Engineer: The target is a DUF2059 domain-containing protein from Marinobacterium: MLCRYSLKGFTALASLMLGLLLMPGVPAQAQDLSTQQVEAYIALMPEVKTFANQIDPALGQRLRTELQPVAGEDFRPHARGLSILQQQQPGQLQQLDQLARGGRFVDAQSWAWVGDRVLIGYAALKAEAAYPQILELARSMQTMDPALQAMMPPQFQSRVAQIGVMAQEVAKVSEADKQVLRPFLGQLDAHWKNEWQAYQSSTTAR

The starting design is a 79-residue minibinder: VSKSLIQLLKLLILMLGLTEESLEIFLDWITSYLRYKGYSEEEVEETVRDLRDFYYNNREDRRSFNRFMAEVFGFPDPD

In silico complex, binder last:
Amino acid sequence: MLCRYSLKGFTALASLMLGLLLMPGVPAQAQDLSTQQVEAYIALMPEVKTFANQIDPALGQRLRTELQPVAGEDFRPHARGLSILQQQQPGQLQQLDQLARGGRFVDAQSWAWVGDRVLIGYAALKAEAAYPQILELARSMQTMDPALQAMMPPQFQSRVAQIGVMAQEVAKVSEADKQVLRPFLGQLDAHWKNEWQAYQSSTTAR
Amino acid sequence: VSKSLIQLLKLLILMLGLTEESLEIFLDWITSYLRYKGYSEEEVEETVRDLRDFYYNNREDRRSFNRFMAEVFGFPDPD
């Protein structure tokens, strides 16, 4: 009745997990971002904005703070947003899940996975084009003198840590994700209010 | 003072969203650090002057970067 683990049971579990990671056609964390996933994410953006406007104002304020980069954590704001909704407003997470399923996503989690890849991949492309200093910062922070860091005024500590997380996440974006995202830069600029196409009149929210 | 340290500090000036008030706090931090490392007062003054000049000479780059950080990562825009 009590769970009792044996060496054979542990070995069988480890082999099963490895087999799942090696099976063709099974999605894994290393799955490439596809053009169809990016199109689906962009197409759903207006409906997600409408959903976001219906979130309780106190939770909306918390999300704006809680979704910033955090030292020691991977930067995954869509996935973190789902976790917060589950804890605080599980009925609204269910609504977001229905919205994602009504789009081209299996569920809200698959939408969030694509959204996190799109966001950080977009940031990496912008860094290549306009802000190469982000990549330079990632390297320089690895060699920062511990004494310099220890003497840092408290008011800078959080933002320096957040910038460090962002710089490391941007530096890790694959060339495959960049290649998939590059044709969508204009649409993503319009959604995140960047000025790449401001002089050409607005393209429609698609 | 090493080129790599100066480069790091200039990157932080571009990215921290410093105001004129917080710039002086930043420069006090660097002054204290350089003195701790044993640099002469002449070297400290020269470095701090270079960093202050960089802040004022790169206002447009700071604004552009601050907007990017606010729009993509949700950082507060000091402007």

Where do they meet?

Analyst: The binder's first helix lies against target Leu137, Ser140 and Ile163, and its second against target Leu148, Met151 and Phe156. The third helix and tail cover target Ala123, Tyr131, Met166 and Pro69. From here on, residues numbered above 79 are the target's, and the rest are the binder's unless I say otherwise. Every structure and outcome is a computed prediction, with no experiment to confirm it.

Engineer: The first candidate has isoleucine in place of Phe75 and asparagine in place of Asp79, both in the tail. Phe75 touches target Pro69, Arg159, Gln162 and Ile163, while Asp79 has no lasting partner. Is this bad news for binding?

Analyst: No, the prediction is good news, and this becomes the parent sequence, the one further candidates are built on. Ile75 keeps only target Pro69 and Gln162, and Asn79 stays free. Elsewhere, Asn66 gains a hydrogen bond to Arg159 and Met69 reaches Ile163, so a smaller side chain may let its neighbours settle closer.

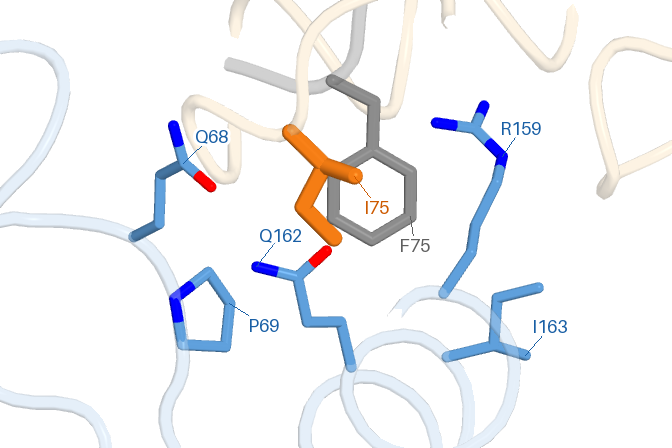
Isoleucine in place of Phe75, with the old side chain gray, the new one orange, and target residues including Pro69, Arg159 and Gln162 blue. Each close-up shows one of several predicted models, with close polar atoms joined by dashes; a bond that most other predictions lack is treated as absent in the text.

Engineer: Arg67 and Glu71, on the third helix, both rest against Trp196. Frankly, does binding suffer with glutamate in place of Arg67 and glutamine in place of Glu71?

Analyst: No, the predicted effect is neutral, so the parent sequence stays. Glu67 leaves the target and Gln71 only grazes it, suggesting that these contacts with Trp196 contribute little.

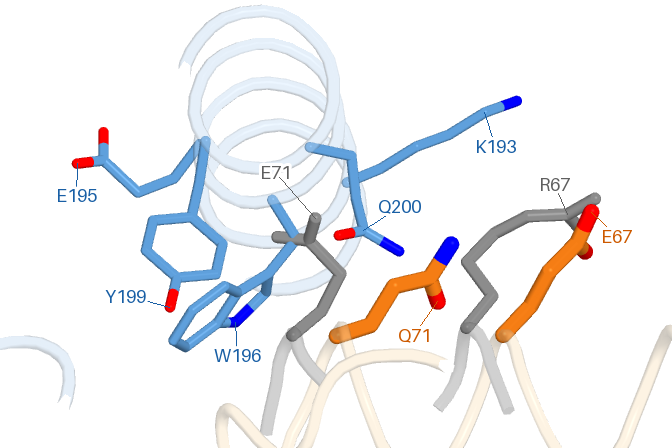
Glutamate in place of Arg67 and glutamine in place of Glu71, near target Lys193, Glu195 and Trp196.

Engineer: Met69 touches Ile163 and Met166, and Pro78 touches Arg159. True or false: leucine in place of Met69 with alanine in place of Pro78 boosts affinity.

Analyst: False; predicted affinity stays level. Leu69 keeps Met166 but loses Ile163, while Ala78 still meets Arg159, now joined by Ile75. Swapping one nonpolar side chain for another seems tolerable here.

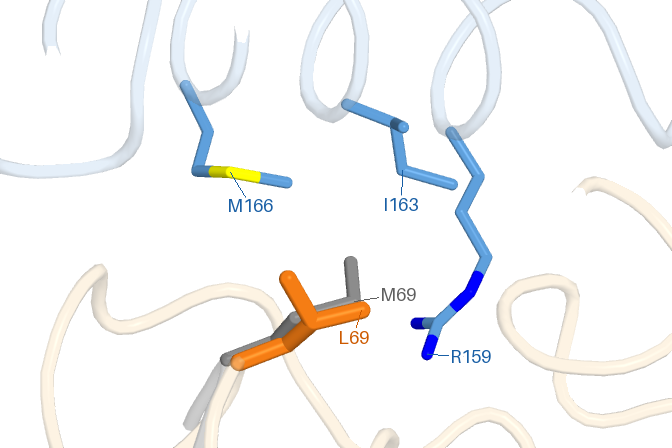
Leucine in place of Met69, beside target Arg159, Ile163 and Met166.

Engineer: Leu16, on the first helix, sits against Phe156, Arg159 and Val160, and Pro78 against Arg159. How do phenylalanine in place of Leu16 and valine in place of Pro78 alter the interaction?

Analyst: The modelled interaction is diminished. Phe16 adds Ile163, but Val78 loses the target, Leu8 leaves Ser140 and Ser22 leaves Phe156. The larger ring may nudge neighbouring parts of the binder away, though its effect is not isolated.

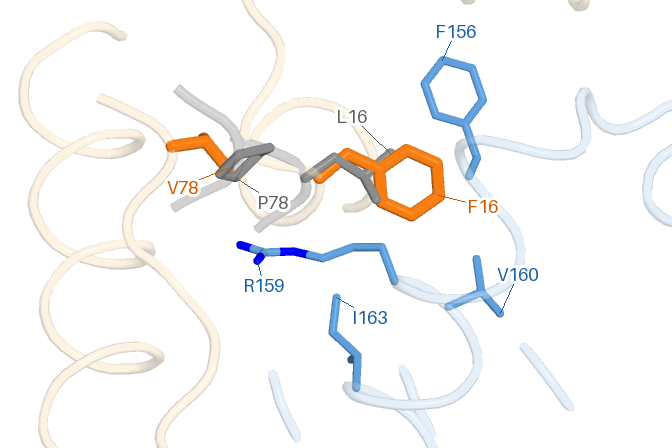
Phenylalanine in place of Leu16 and valine in place of Pro78, with target Phe156, Arg159, Val160 and Ile163.

Engineer: Take lysine in place of Leu8, phenylalanine in place of Ala70 and histidine in place of Glu71. Leu8 touches Ser140 and Met144, Ala70 nothing consistently, and Glu71 touches Trp196. Can this out-bind the parent sequence?

Analyst: No, it is predicted to fall short. Phe70 and His71 both make new contacts around Trp196, but Lys8 only brushes Ser140, and Leu16 loses its backbone hydrogen bond to Arg159. Putting a charge where leucine covered Met144 is one plausible cost.

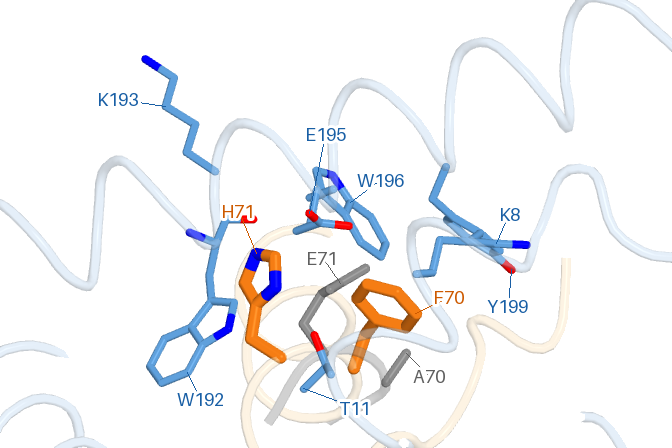
Phenylalanine in place of Ala70 and histidine in place of Glu71, near target Trp192, Glu195, Trp196 and Tyr199.

Engineer: Phe68 nestles among Ala123, Lys126, Tyr131 and Ile134, while Ala70 is free. Would methionine in place of Phe68 with tryptophan in place of Ala70 be bad news?

Analyst: Yes, predicted binding drops. Met68 retains only Tyr131. Trp70 lies against Trp196 and Tyr199 and hydrogen-bonds to the Glu195 backbone, but that apparently cannot make up for a ring spanning four target residues.

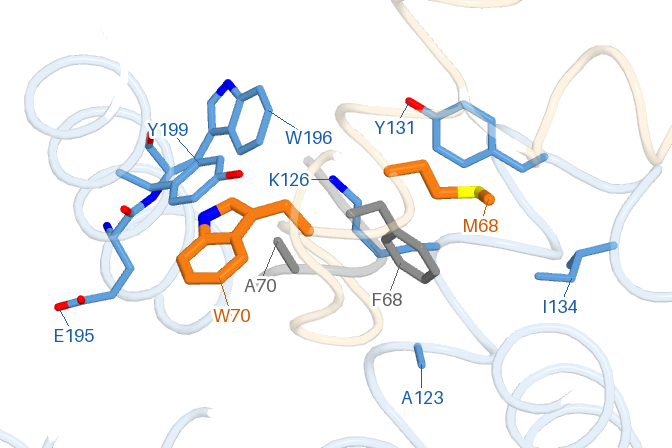
Methionine in place of Phe68 and tryptophan in place of Ala70, with target Ala123, Tyr131, Ile134 and Trp196.

Engineer: Next come valine in place of Leu9, tryptophan in place of Met69 and serine in place of Ile75. Leu9 skims Leu148, Met69 meets Ile163 and Met166, and Ile75 meets target Pro69 and Gln162. Plainly, does binding suffer?

Analyst: No, the prediction is neutral. Val9 and Ser75 make little or no contact, while Trp69 spreads across Arg159, Gln162, Ile163 and Met166. Its broad ring may offset what the smaller residues give up.

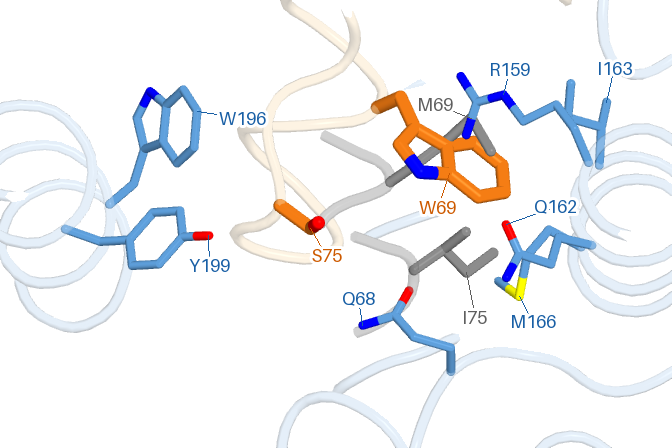
Tryptophan in place of Met69 and serine in place of Ile75, with target Gln68, Arg159, Gln162, Ile163 and Met166.

Engineer: Met15, on the first helix, touches Leu137, Ile163 and Met166, and Glu71 touches Trp196. True or false: phenylalanine in place of Met15 with aspartate in place of Glu71 raises affinity.

Analyst: True, predicted affinity goes up, and both enter the parent sequence. Phe15 keeps those partners and adds Gln133 and Ile134, Gln7 gains a hydrogen bond to Glu136, and Asp71 hardly reaches the target. Fuller packing along the first helix could explain it, but neither substitution is tested alone.

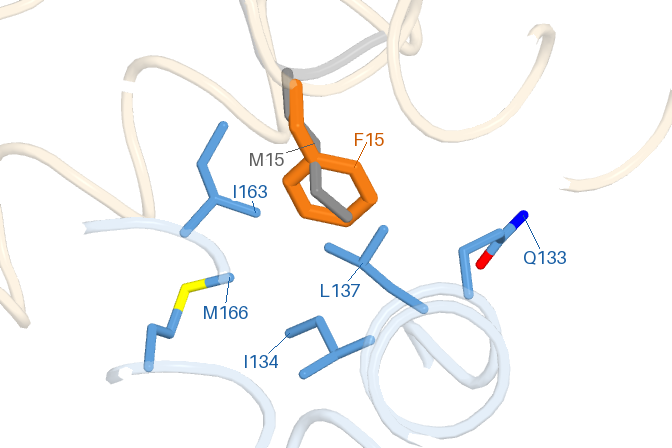
Phenylalanine in place of Met15, among target Gln133, Ile134, Leu137, Ile163 and Met166.

Engineer: Now put methionine back in place of Phe15, with glutamate in place of Asp61 and isoleucine in place of Phe65. Phe15 has the contacts you just described, Asp61 has no stable one, and Phe65 touches Tyr131 and Gln133. How does the interaction change?

Analyst: The computed interaction is enhanced, and all three are carried forward. Glu61 hydrogen-bonds to Gln133, probably thanks to its longer reach, and Ile65 keeps Tyr131. Met15 holds all the ring's partners except Met166, while Leu14, Leu16 and Met69 each gain a contact. Position 15 evidently need not be aromatic in this setting.

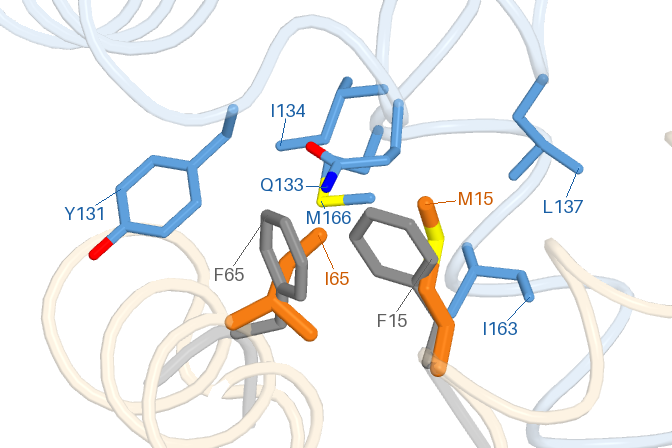
Methionine in place of Phe15 and isoleucine in place of Phe65, with target Tyr131, Gln133, Ile134 and Leu137.

Engineer: Asn66 hydrogen-bonds to Arg159, and Val72 leans on Leu119 and Tyr122. Can glutamine in place of Asn66 with isoleucine in place of Val72 out-bind the parent sequence?

Analyst: No, the prediction is a tie. Gln66 loses the hydrogen bond, while Ile72 extends to Trp192. The two effects may cancel, or both may be small.

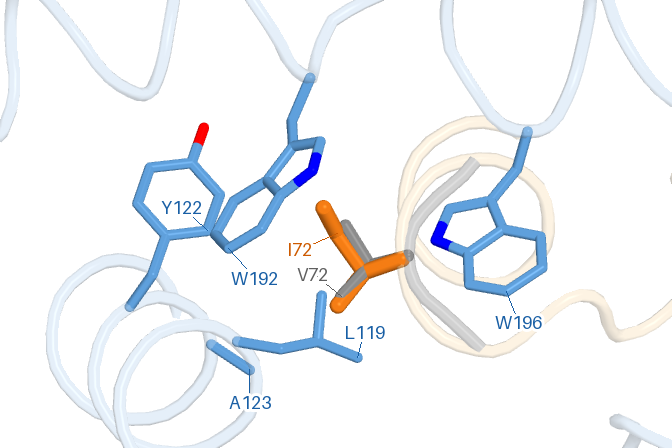
Isoleucine in place of Val72, beside target Leu119, Tyr122 and Trp192.

Engineer: Asp71 sits near Glu195, another negative charge, and Val72 against Leu119 and Tyr122. Is methionine in place of Asp71 with isoleucine in place of Val72 bad news?

Analyst: Neither good nor bad, by the prediction. Met71 removes the like-charge pairing and lies on Trp192 and Trp196, and Ile72 again reaches Trp192. Covering these tryptophans seems to earn little.

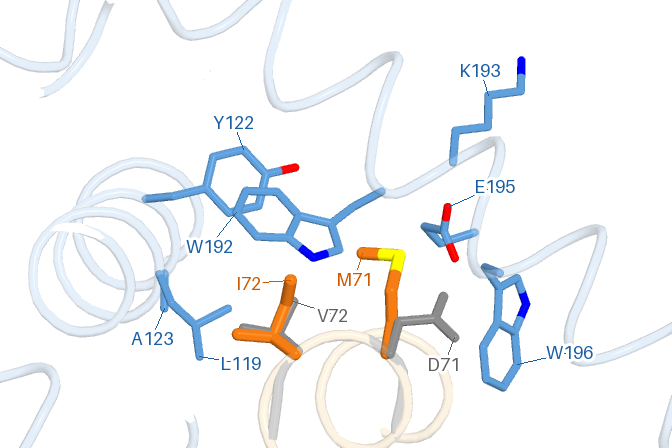
Methionine in place of Asp71 and isoleucine in place of Val72, with target Tyr122, Trp192, Glu195 and Trp196.

Engineer: Consider glutamine in place of Ile65, valine in place of Phe68 and glutamate in place of Ile75. Ile65 touches Tyr131, Phe68 fills its site between Ala123 and Ile134, and Ile75 now meets target Pro69, Gln162, Ile163 and Met166. Bluntly, does this hurt?

Analyst: Yes, predicted binding suffers badly. All three positions lose most or all of their contact, the binder shifts on the target, and the first helix sheds contacts too. Shrinking the ring while making two nonpolar positions polar probably removes too much hydrophobic packing, though the blame cannot be divided.

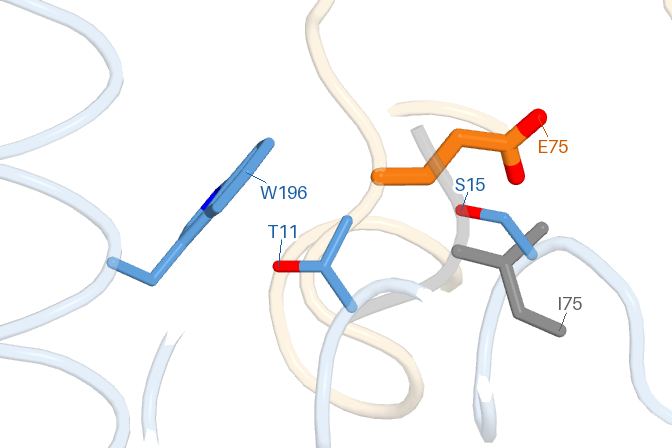
Glutamate in place of Ile75, with the previous binder overlaid on the new pose, near target Thr11, Ser15 and Trp196.

Engineer: Leu18, in the loop after the first helix, touches Phe156. Phe73 sits among the target's Pro69, Phe75, Ala123, Met166 and Val170. True or false: tyrosine in place of Leu18 with leucine in place of Phe73 boosts affinity.

Analyst: False; predicted affinity falls steeply. Leu73 keeps only Met166, and Tyr18 leaves Phe156 for a glancing contact with Arg159. Leucine likely underfills the hydrophobic pocket around position 73, and the loop change may add to the loss.

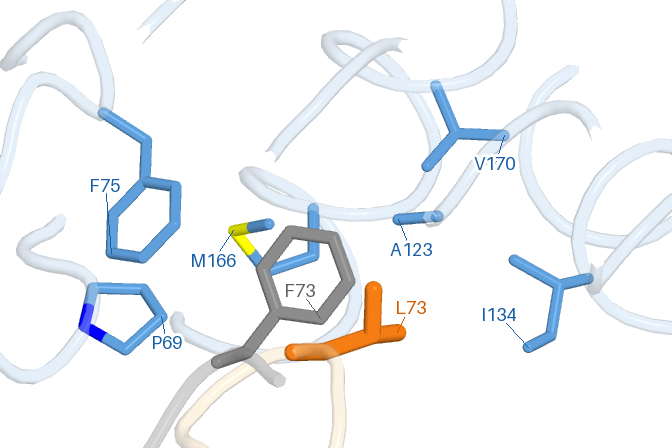
Leucine in place of Phe73, among target Pro69, Phe75, Ala123, Met166 and Val170.

Engineer: Leu16 and Leu18 share Phe156, and Leu16 also meets Arg159 and Val160. State what tryptophan in place of Leu16 and isoleucine in place of Leu18 do to the interaction.

Analyst: It is predicted to weaken. Trp16 gains Met152 and Ile163 but stops packing against Arg159, keeping just the backbone hydrogen bond there, and Ile18 loses the target. Excess bulk at position 16 is again a possible cause, as is the missing loop contact.

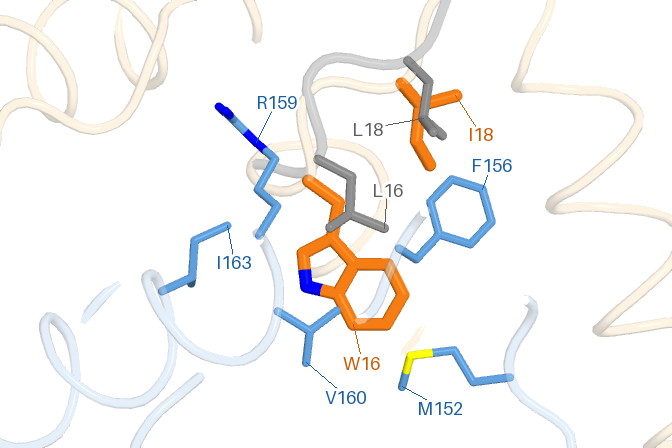
Tryptophan in place of Leu16 and isoleucine in place of Leu18, with target Met152, Phe156, Arg159 and Val160.

Engineer: Arg67 rests on Trp196, and Val72 on Leu119 and Tyr122. Can lysine in place of Arg67 with isoleucine in place of Val72 beat the parent sequence?

Analyst: No, they tie in predicted binding. Lys67 moves to Glu195, Ile72 adds Trp192, and Phe73 loses target Pro69. Both substitutions preserve the side chain's character, which may be why so little changes.

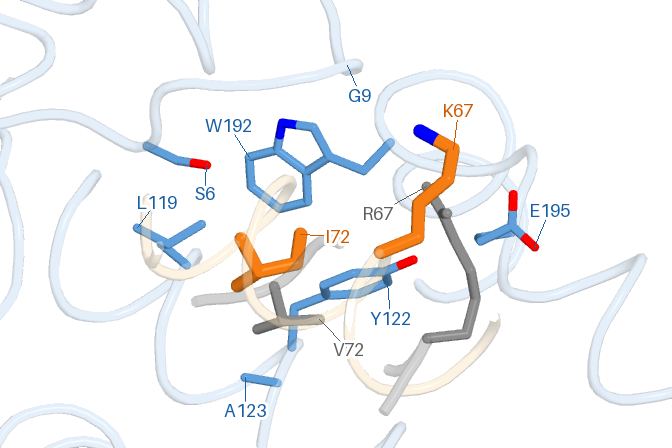
Lysine in place of Arg67 and isoleucine in place of Val72, with target Leu119, Tyr122, Trp192 and Glu195.

Engineer: Ser22, on the second helix, touches Phe156, and Met69 touches Ile163 and Met166. Would isoleucine in place of Ser22 with tryptophan in place of Met69 be bad news?

Analyst: Yes, binding is expected to weaken. Both keep their partners and Trp69 adds Ile134, but Leu16, Ile25 and Phe73 each lose a contact. Since Trp69 appears in an earlier neutral candidate, either Ile22 may crowd Phe156 or the tryptophan may fit only with different neighbours, such as Ser75.

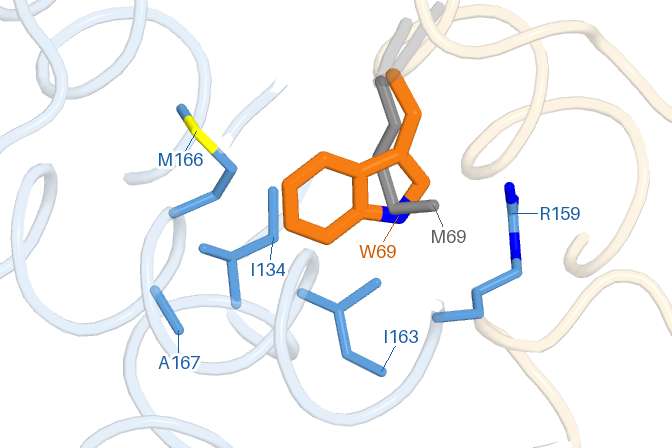
Tryptophan in place of Met69, beside target Ile134, Ile163 and Met166.

Engineer: Leu12 just skims Leu137 and Ile163, while Leu16 lies against Phe156, Arg159 and Val160. Honestly, do isoleucine in place of Leu12 and methionine in place of Leu16 harm binding?

Analyst: No, the computed effect is neutral. Ile12 stays marginal, and Met16 reproduces leucine's contacts. A flexible chain of similar size seems to fit where rings may not.

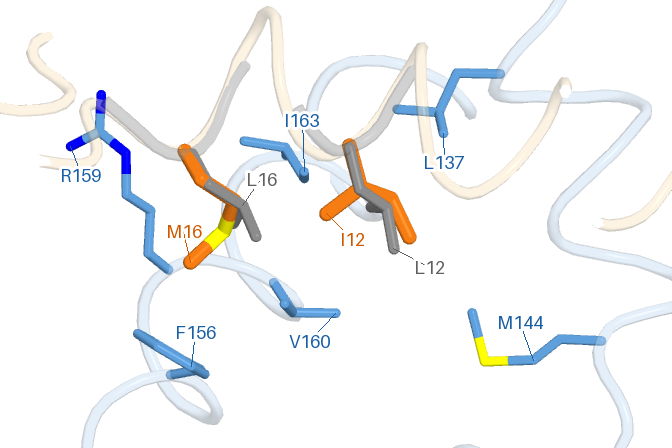
Isoleucine in place of Leu12 and methionine in place of Leu16, with target Leu137, Phe156, Arg159 and Val160.

Engineer: Leu8 touches Ser140 and Met144, and Asp71 lies near Glu195. True or false: phenylalanine in place of Leu8 with methionine in place of Asp71 increases affinity.

Analyst: False; modelled affinity holds steady. Phe8 adds Leu137, Met141 and Leu148, and Met71 covers Trp192 and Trp196. The contacts do not explain why this extra packing brings no gain.

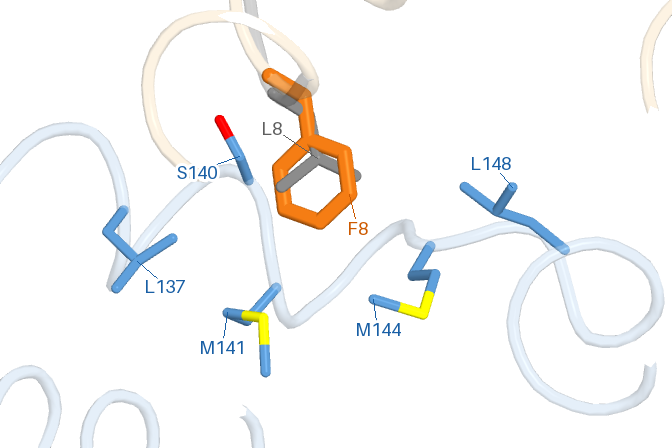
Phenylalanine in place of Leu8, among target Leu137, Ser140, Met141, Met144 and Leu148.

Engineer: Which design ranks best overall?

Analyst: The one carrying Glu61, Ile65, Asp71, Ile75 and Asn79, with Met15 restored. It is predicted to bind far better than the start, and its interface is modelled with confidence: VSKSLIQLLKLLILMLGLTEESLEIFLDWITSYLRYKGYSEEEVEETVRDLRDFYYNNREERRSINRFMADVFGIPDPN

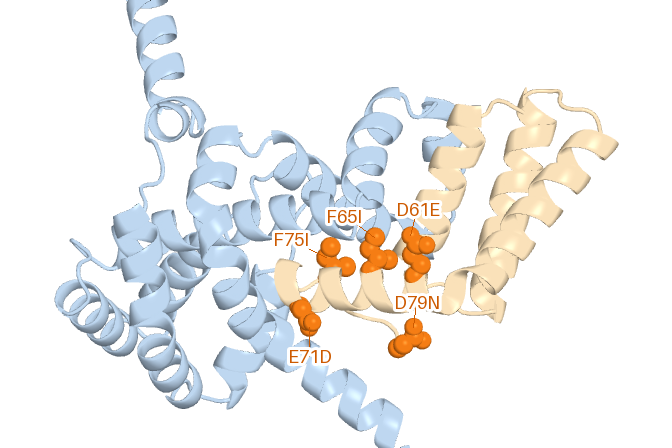
The final complex, with the target pale blue, the binder pale orange and side chains that differ from the start as orange spheres.

Engineer: What does this target want from a binder?

Analyst: The predictions favor well-fitted hydrophobic side chains, although every candidate changes several positions, so individual roles are inferred. They favor phenylalanine at 68 and 73, leucine or methionine at 16, leucine at 18, and nonpolar residues at 8, 15 and 69. Isoleucine suits 65 and 75, and glutamate at 61 can reach Gln133. On the second helix, Trp29 and Tyr33 cover Leu148 and Met151 while Lys37 pairs with Asp145, though none of these is varied.

The predictions argue against shrinking the rings at 68 and 73. Aromatic residues at 16 or 70, lysine at 8 and glutamate at 75 appear only in candidates predicted to bind more weakly, and extra packing around Trp192 and Trp196 shows no computed benefit.